The target is an archaeal CoA-binding protein, or possibly one domain of it: MRIAIIGASKNREKFSNKAVRAYKENHHVVFPVNPNEREIEGLACYNSVFEIPLDIDAASIYLPPALGIKVADDIIKKKIKKVYLNPGSESDEIIRKLKKKRIQVLQECSIKAIGIDPEKYK

The starting design is an 89-residue minibinder: SEKAFRKLLRKAEKIEKKFEKRVKKIPNPLPEEAAELRRLGRVQLKHGQIAFPFMRNPQDAKAFLRYLARKLKQMAREAREQVKRRLAA

Predicted starting complex, target first:
């Protein structure tokens, strides 16, 4: 699966970094998104999900709600149909906005969603 | 197909060669700046090569190679601007 990790971090203690590693190690094509980074965990990092030159199957959001709502527009424009809202990224506004465009919204840890224990990653 | 994959690799190699030429044209970079720029360019290329098997049609491949060329060109331009600002300080 081609997945965008939005709010990816270089900090290996953060769940957004663990998500990059978990998906990469489990045979997914991972697209880290963070406008402040050029590279995360050996992968090219993108300024926005819309900048990614391939269709994306799912997006995983690791942003606070105020920033997440801005990214929702990019997800809609990119025609991504599946979104994980990780703990702390949820808001009624982003959920309503994505669901209005018939995007599947999963309010859960995206690492656990593929059967991986996040505590496996240091 | 195998033939299509090798064609993509050759095109990516041409993009890498153009990037290397742009890095060499940057005036008076610190050695670590040049090394880091080359490393980041390699990261971009390697990430693209990992993505090649997941491309669903020829338009994906063309769009990705065009993006890769633009991104590496932009990275070289930004590095050149950073060197200019440092030398002017």
């Amino acid at each position: 699966m081609r997945i965008a990790i939005i709010g990816a971090s270089k900090n290996r203690e953060k769940f957004s970094n663990k998500a990059v590693r978990a998906y990469k190690e489990n045979h997914h094509v991972v697209f880290p998104v963070n406008p402040n980074e050029r590279e995360i965990e050996g992968l090219a990092c993108y300024n926005s999900v819309f900048e990614i030159p391939l269709d994306i199957d799912a997006a995983s959001i690791y942003l606070p709600p105020a920033l997440g709502i801005k990214v929702a527009d990019d997800i809609i424009k990119k025609k991504i149909k599946k979104v994980y809202l990780n703990p702390g990224s949820e808001s009624d506004e982003i959920i309503r906005k994505l669901k209005k465009k018939r995007i599947q919204v999963l309010q859960e840890c995206s690492i656990k969603a593929i059967g991986i224990d996040p505590e496996k990653y240091k | 197909s195998e033939k299509a994959f090798r064609k993509l690799l050759r095109k990516a190699e041409k993009i890498e060669k153009k990037f290397e030429k742009r890095v060499k044209k940057i005036p008076n970079p610190l050695p670590e700046e040049a090394a880091e720029l080359r490393r980041l360019g390699r990261v971009q290329l390697k990430h693209g090569q990992i993505a090649f098997p997941f491309m669903r049609n020829p338009q994906d491949a063309k769009a990705f190679l065009r993006y890769l060329a633009r991104k590496l060109k932009q990275m070289a331009r930004e590095a050149r601007e950073q060197v200019k600002r440092r030398l002017a300080a």

The target site combines strand residues R2 and V29 to P32 with loop residues, including R38, E39, L43, A44, Y46, P53 and L54, and the helical E51. The binder meets it mainly with helices 2 and 3. Nothing here is measured: all structures and outcomes are predictions.

Mutations are always in the binder, and the contact partners named are the target's. Each variant is built on and compared with the template, the best design so far.

## Valine at 47

Binder H47, in helix 2, hydrogen-bonds to the target backbone at V30 and A44 and rests against F31, L43 and A44. Should H47V count as a gain-of-binding variant? No, predicted binding falls sharply, and the binder finds no reliable placement. Valine is shorter and has no side-chain hydrogen bonds to offer, which probably removes an anchor.

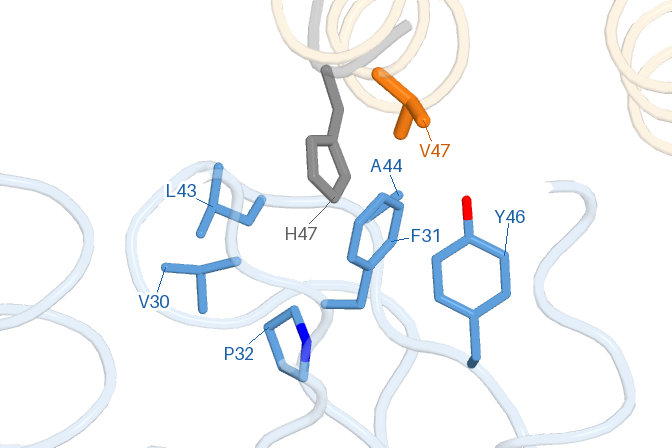
H47V near target V30, F31 and A44, with the old side chain gray, the new one orange and target residues blue. Here and below, any dashes link polar atoms that lie close in one sampled model; only those that persist from model to model count as bonds in the text.

## Positions 47, 54 and 78

Besides H47, the mutations H47W/F54Q/E78W replace F54 in helix 2, which lies against target R2 and V29, and E78 in helix 3, which pairs with R38. Is this variant stronger or weaker than the template? It is predicted to be much weaker, again with uncertain docking. Tryptophan may be too bulky at 47, but the three effects cannot be separated.

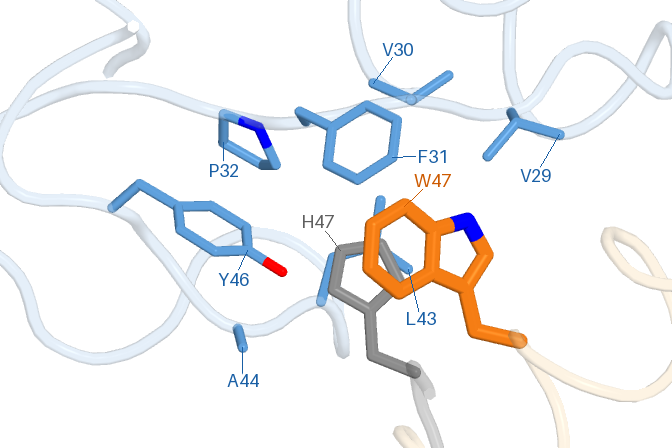
H47W near target V30, F31, L43 and A44.

## Alanine at 48

G48, in helix 2, has no lasting contact with the target. Is G48A favourable for binding? Yes, the prediction improves greatly, and this variant becomes the template. A48 makes no lasting contact either, and binder M55 even loses its packing on L54. Alanine favours a helix more than glycine does, so it may steady the segment carrying H47.

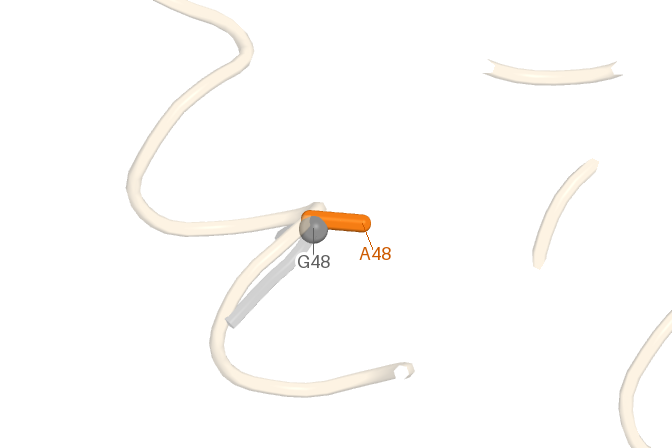
G48A, with no target residue close enough to draw.

## Proline at 78

In this template, E78 only grazes target R38. Does E78P gain binding? No, the model predicts a large loss. P78 has no steady partner, but so faint a contact hardly accounts for the drop. More likely, proline distorts helix 3, since it lacks the backbone NH that helical hydrogen bonding needs.

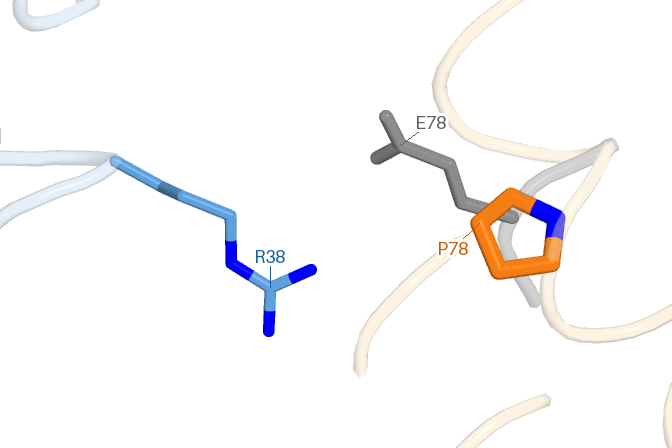
E78P near target R38.

## Histidine at 54

F54 packs against target R2 and V29 and makes a backbone hydrogen bond to R2. Is F54H a stronger or weaker binder? Weaker, by prediction. H54 touches both residues but loses the hydrogen bond. Its smaller, more polar ring may be a poorer match for V29 and the hydrocarbon stem of R2.

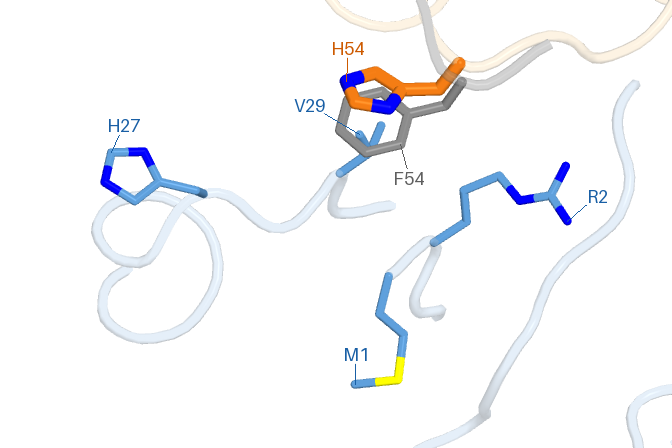
F54H near target R2 and V29.

## Alanine at 43

Binder V43, in helix 2, nestles against target E39 and L43. Could you say whether V43A is a favourable change? It is computed to be strongly unfavourable. A43 only brushes E39, G42 and A44, and new packing of binder L40 on E39 does not compensate. Alanine seems too small to reach target L43.

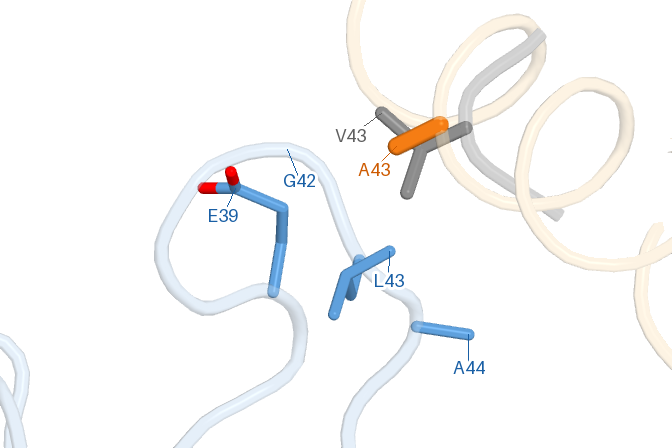
V43A near target E39, G42, L43 and A44.

## Asparagine at 47

H47N puts an amide in place of the ring that bonds to the target's V30 and A44 backbone. Should we expect a gain of binding? No, a large loss is predicted. N47 touches A44 and hydrogen-bonds to Y46, and binder K71 gains a salt bridge to E51. But both backbone bonds and the packing on F31 and L43 vanish, suggesting that polarity alone cannot replace histidine's shape.

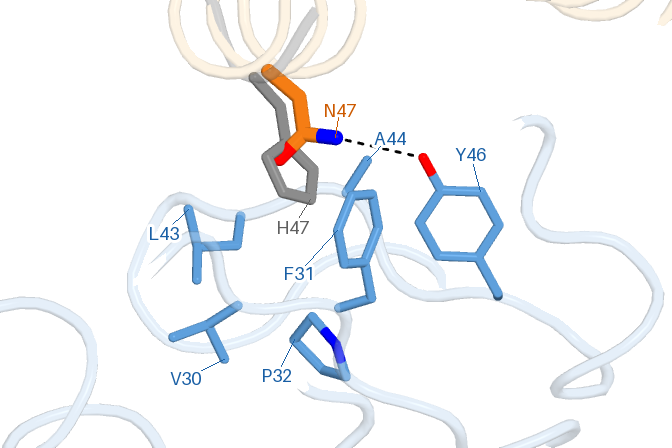
H47N near target V30, A44 and Y46.

## Tyrosine at 54

F54Y adds a hydroxyl to the ring lying on target R2 and V29. Stronger or weaker than the template? The modelled binding is weaker. Y54 keeps the packing but loses the backbone bond to R2. The hydroxyl finds no hydrogen-bond partner on the target, so it may cost desolvation for no return.

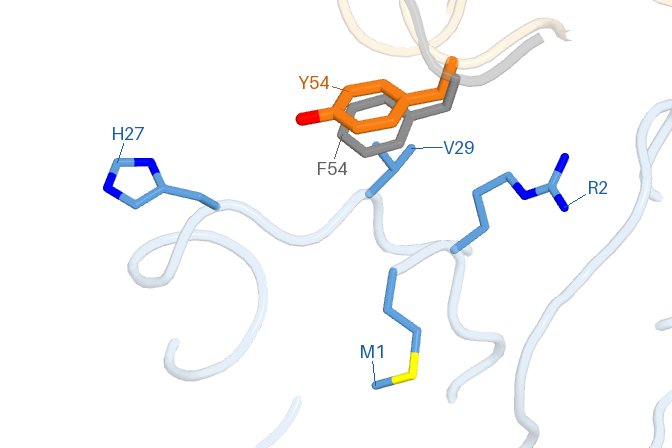
F54Y near target R2 and V29.

## Positions 54, 56 and 64

F54H/R56K/F64Y changes the ring on target R2 and V29, a loop arginine pressed against the like-charged R2, and helix 3's F64, which covers F31, P53 and L54. Is the combination favourable? No, the prediction is unfavourable.

K56 stays near R2. Y64 gives up F31 and hydrogen-bonds to Y46, while binder A51 picks up F31. H54 keeps the backbone bond this time. It is a plausible culprit, having fared worse alone, though this variant cannot settle that.

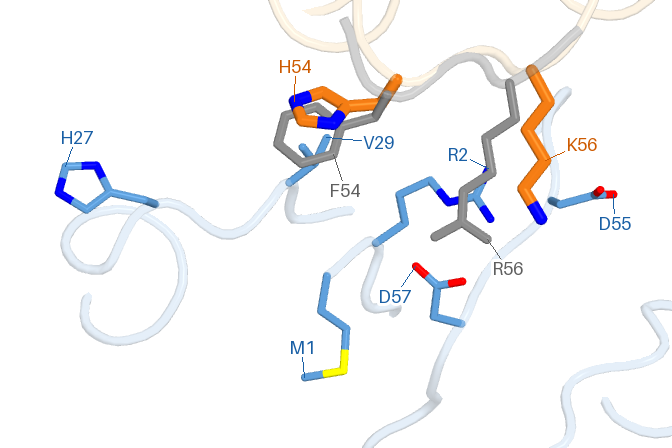
F54H/R56K near target R2, V29, D55 and D57.

## Glutamate at 47

H47E brings a negative charge to the position that meets the target backbone and F31, L43 and A44. Is it a gain-of-binding variant? No, predicted binding drops steeply, and no dependable complex emerges. A carboxylate cannot donate hydrogen bonds and is probably costly to bury among these nonpolar side chains.

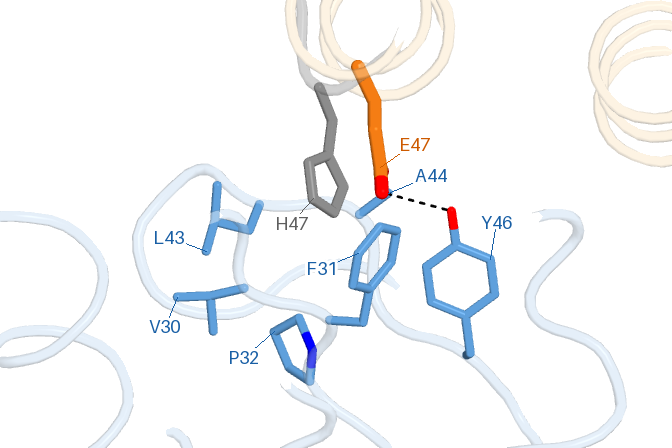
H47E near target V30, F31, L43 and A44.

## Methionine at 67

Y67, in helix 3, lies against target Y46 and P53. Is Y67M stronger or weaker? It is computed to be far weaker. M67 retains only P53. A flexible chain apparently cannot span the two target rings as tyrosine's flat face does.

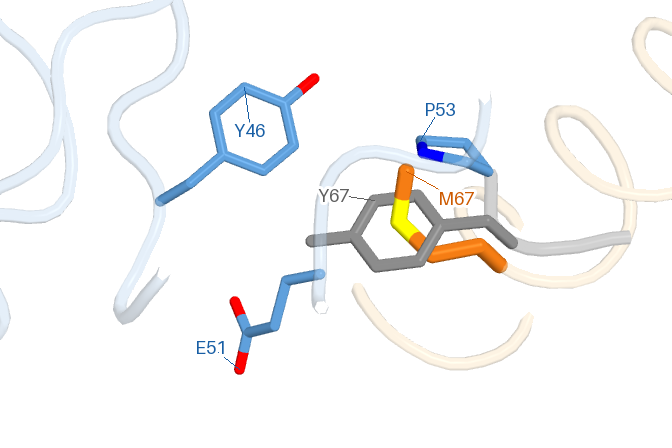
Y67M near target Y46, E51 and P53.

## Positions 8, 54 and 64

In L8F/F54S/F64Y, the original L8 sits in helix 1 with no steady target contact, F54 touches target R2 and V29, and F64 touches F31, P53 and L54. Would you call this favourable? Yes, it is predicted to be, and it becomes the template.

F8 still makes no lasting contact. S54 keeps the old contacts and adds a hydrogen bond to R2, while Y64 trades F31 for a hydrogen bond to Y46. Elsewhere, binder M55 regains L54, K71 pairs with E51, and D60 no longer sits close to the like-charged D55. The new polar contacts may help, but no single mutation can claim the gain.

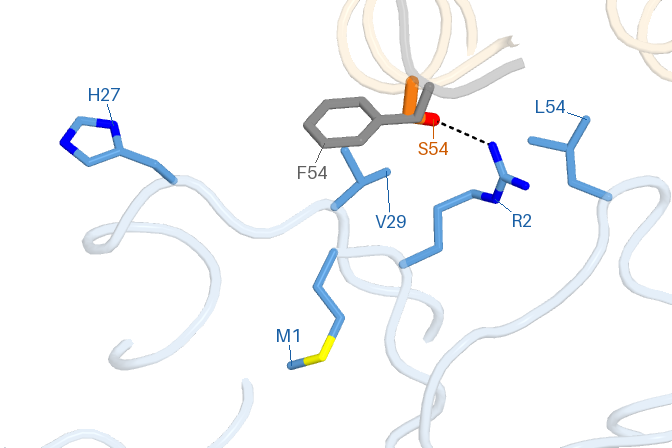
F54S near target R2 and V29.

## Lysine at 56

Binder R56 sits close to target R2, positive beside positive. Does R56K gain binding? No, it is predicted to be neutral, and the template stays. K56 has no steady contact, so this loop position seems to contribute little with either residue.

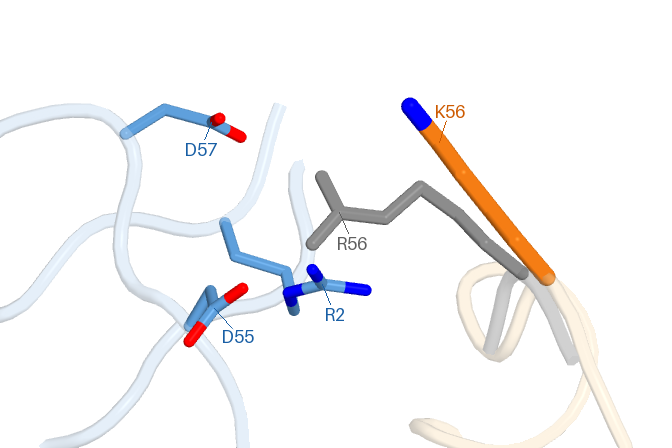
R56K near target R2, D55 and D57.

## Positions 51, 56 and 78

A51P/R56M/E78L replaces a helix 2 alanine that skims target V29, F31 and L54, the arginine near R2, and E78, now salt-bridged to R38. Is it stronger or weaker than the template? Much weaker, in the model.

P51 packs on V29 and L54, and binder V43 reaches A44, but M56 and L78 have no steady partners and S54 loses its packing on R2 and V29. Proline may bend helix 2, and the lost salt bridge could add to the cost.

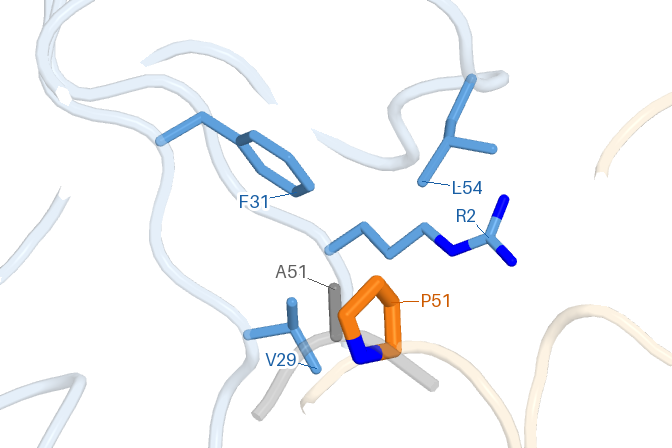
A51P near target V29, F31 and L54.

## Phenylalanine at 54

The template's S54 hydrogen-bonds to target R2 and touches V29. Is S54F, which restores the original residue, a favourable change? Yes, predicted binding improves, and this is the new template.

F54 makes neither hydrogen bond but spreads across M1, R2, H28 and V29, while binder V43 gains A44. Broad nonpolar packing seems to matter more here than bonding to R2. The earlier triple's gain therefore probably comes from L8F, F64Y or both.

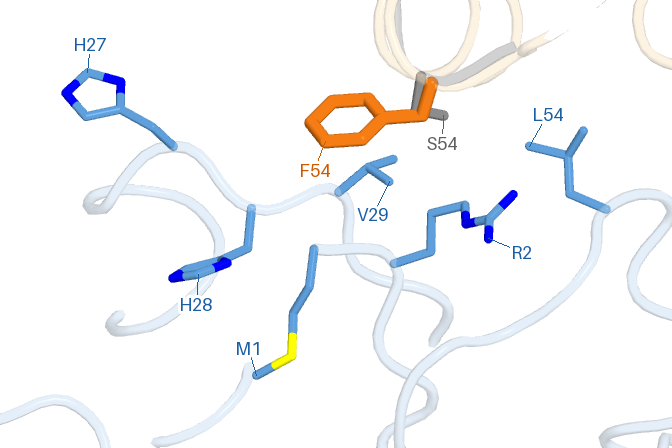
S54F near target M1, R2, H28 and V29.

## Positions 55, 63 and 67

M55F/A63K/Y67W alters loop residue M55, on target L54, and two helix 3 residues: A63, which grazes P53, and Y67, which packs on Y46, E51 and P53 and hydrogen-bonds to E51. Should it count as a gain of binding? No, the predicted loss is large.

F55 and K63 keep their predecessors' contacts. W67 retains Y46 and P53 but stops packing on E51, bonding to its backbone instead, and binder V43 loses A44. Larger side chains may shift the fit, though these modest changes do not clearly explain the drop.

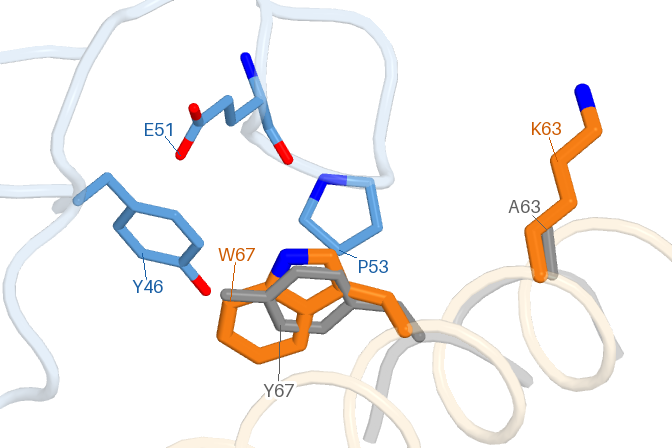
Y67W and A63K near target Y46, E51 and P53.

## What the target asks of a binder

The best design carries L8F/G48A/F64Y and is predicted to bind far better than the start, with a confidently modelled interface: SEKAFRKFLRKAEKIEKKFEKRVKKIPNPLPEEAAELRRLGRVQLKHAQIAFPFMRNPQDAKAYLRYLARKLKQMAREAREQVKRRLAA

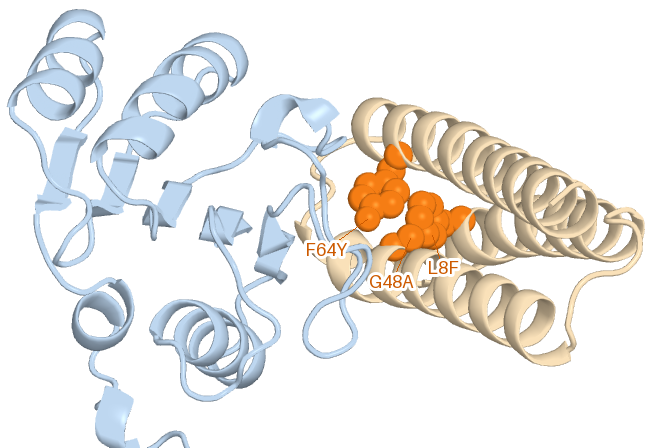
The final complex, with the target pale blue, the binder pale orange and side chains that differ from the start as orange spheres.

On helix 2, the predictions favour histidine at 47, bonding to the target's V30 and A44 backbone, with helix-friendly alanine beside it at 48. They favour valine's bulk at 43, against target L43, and a nonpolar phenylalanine ring at 54, over R2 and V29.

On helix 3, they favour tyrosine at 67, spanning target Y46 and P53. Tyrosine at 64, bonding to Y46, and phenylalanine at 8 in helix 1 are supported only as a pair. Salt bridges from binder R39 to target E39 and from K71 to E51 complete the interface but are untested, and position 56 accepts arginine or lysine.

The predictions argue against replacing H47 or Y67, shrinking V43, putting a polar residue at 54, or placing proline within the binding helices.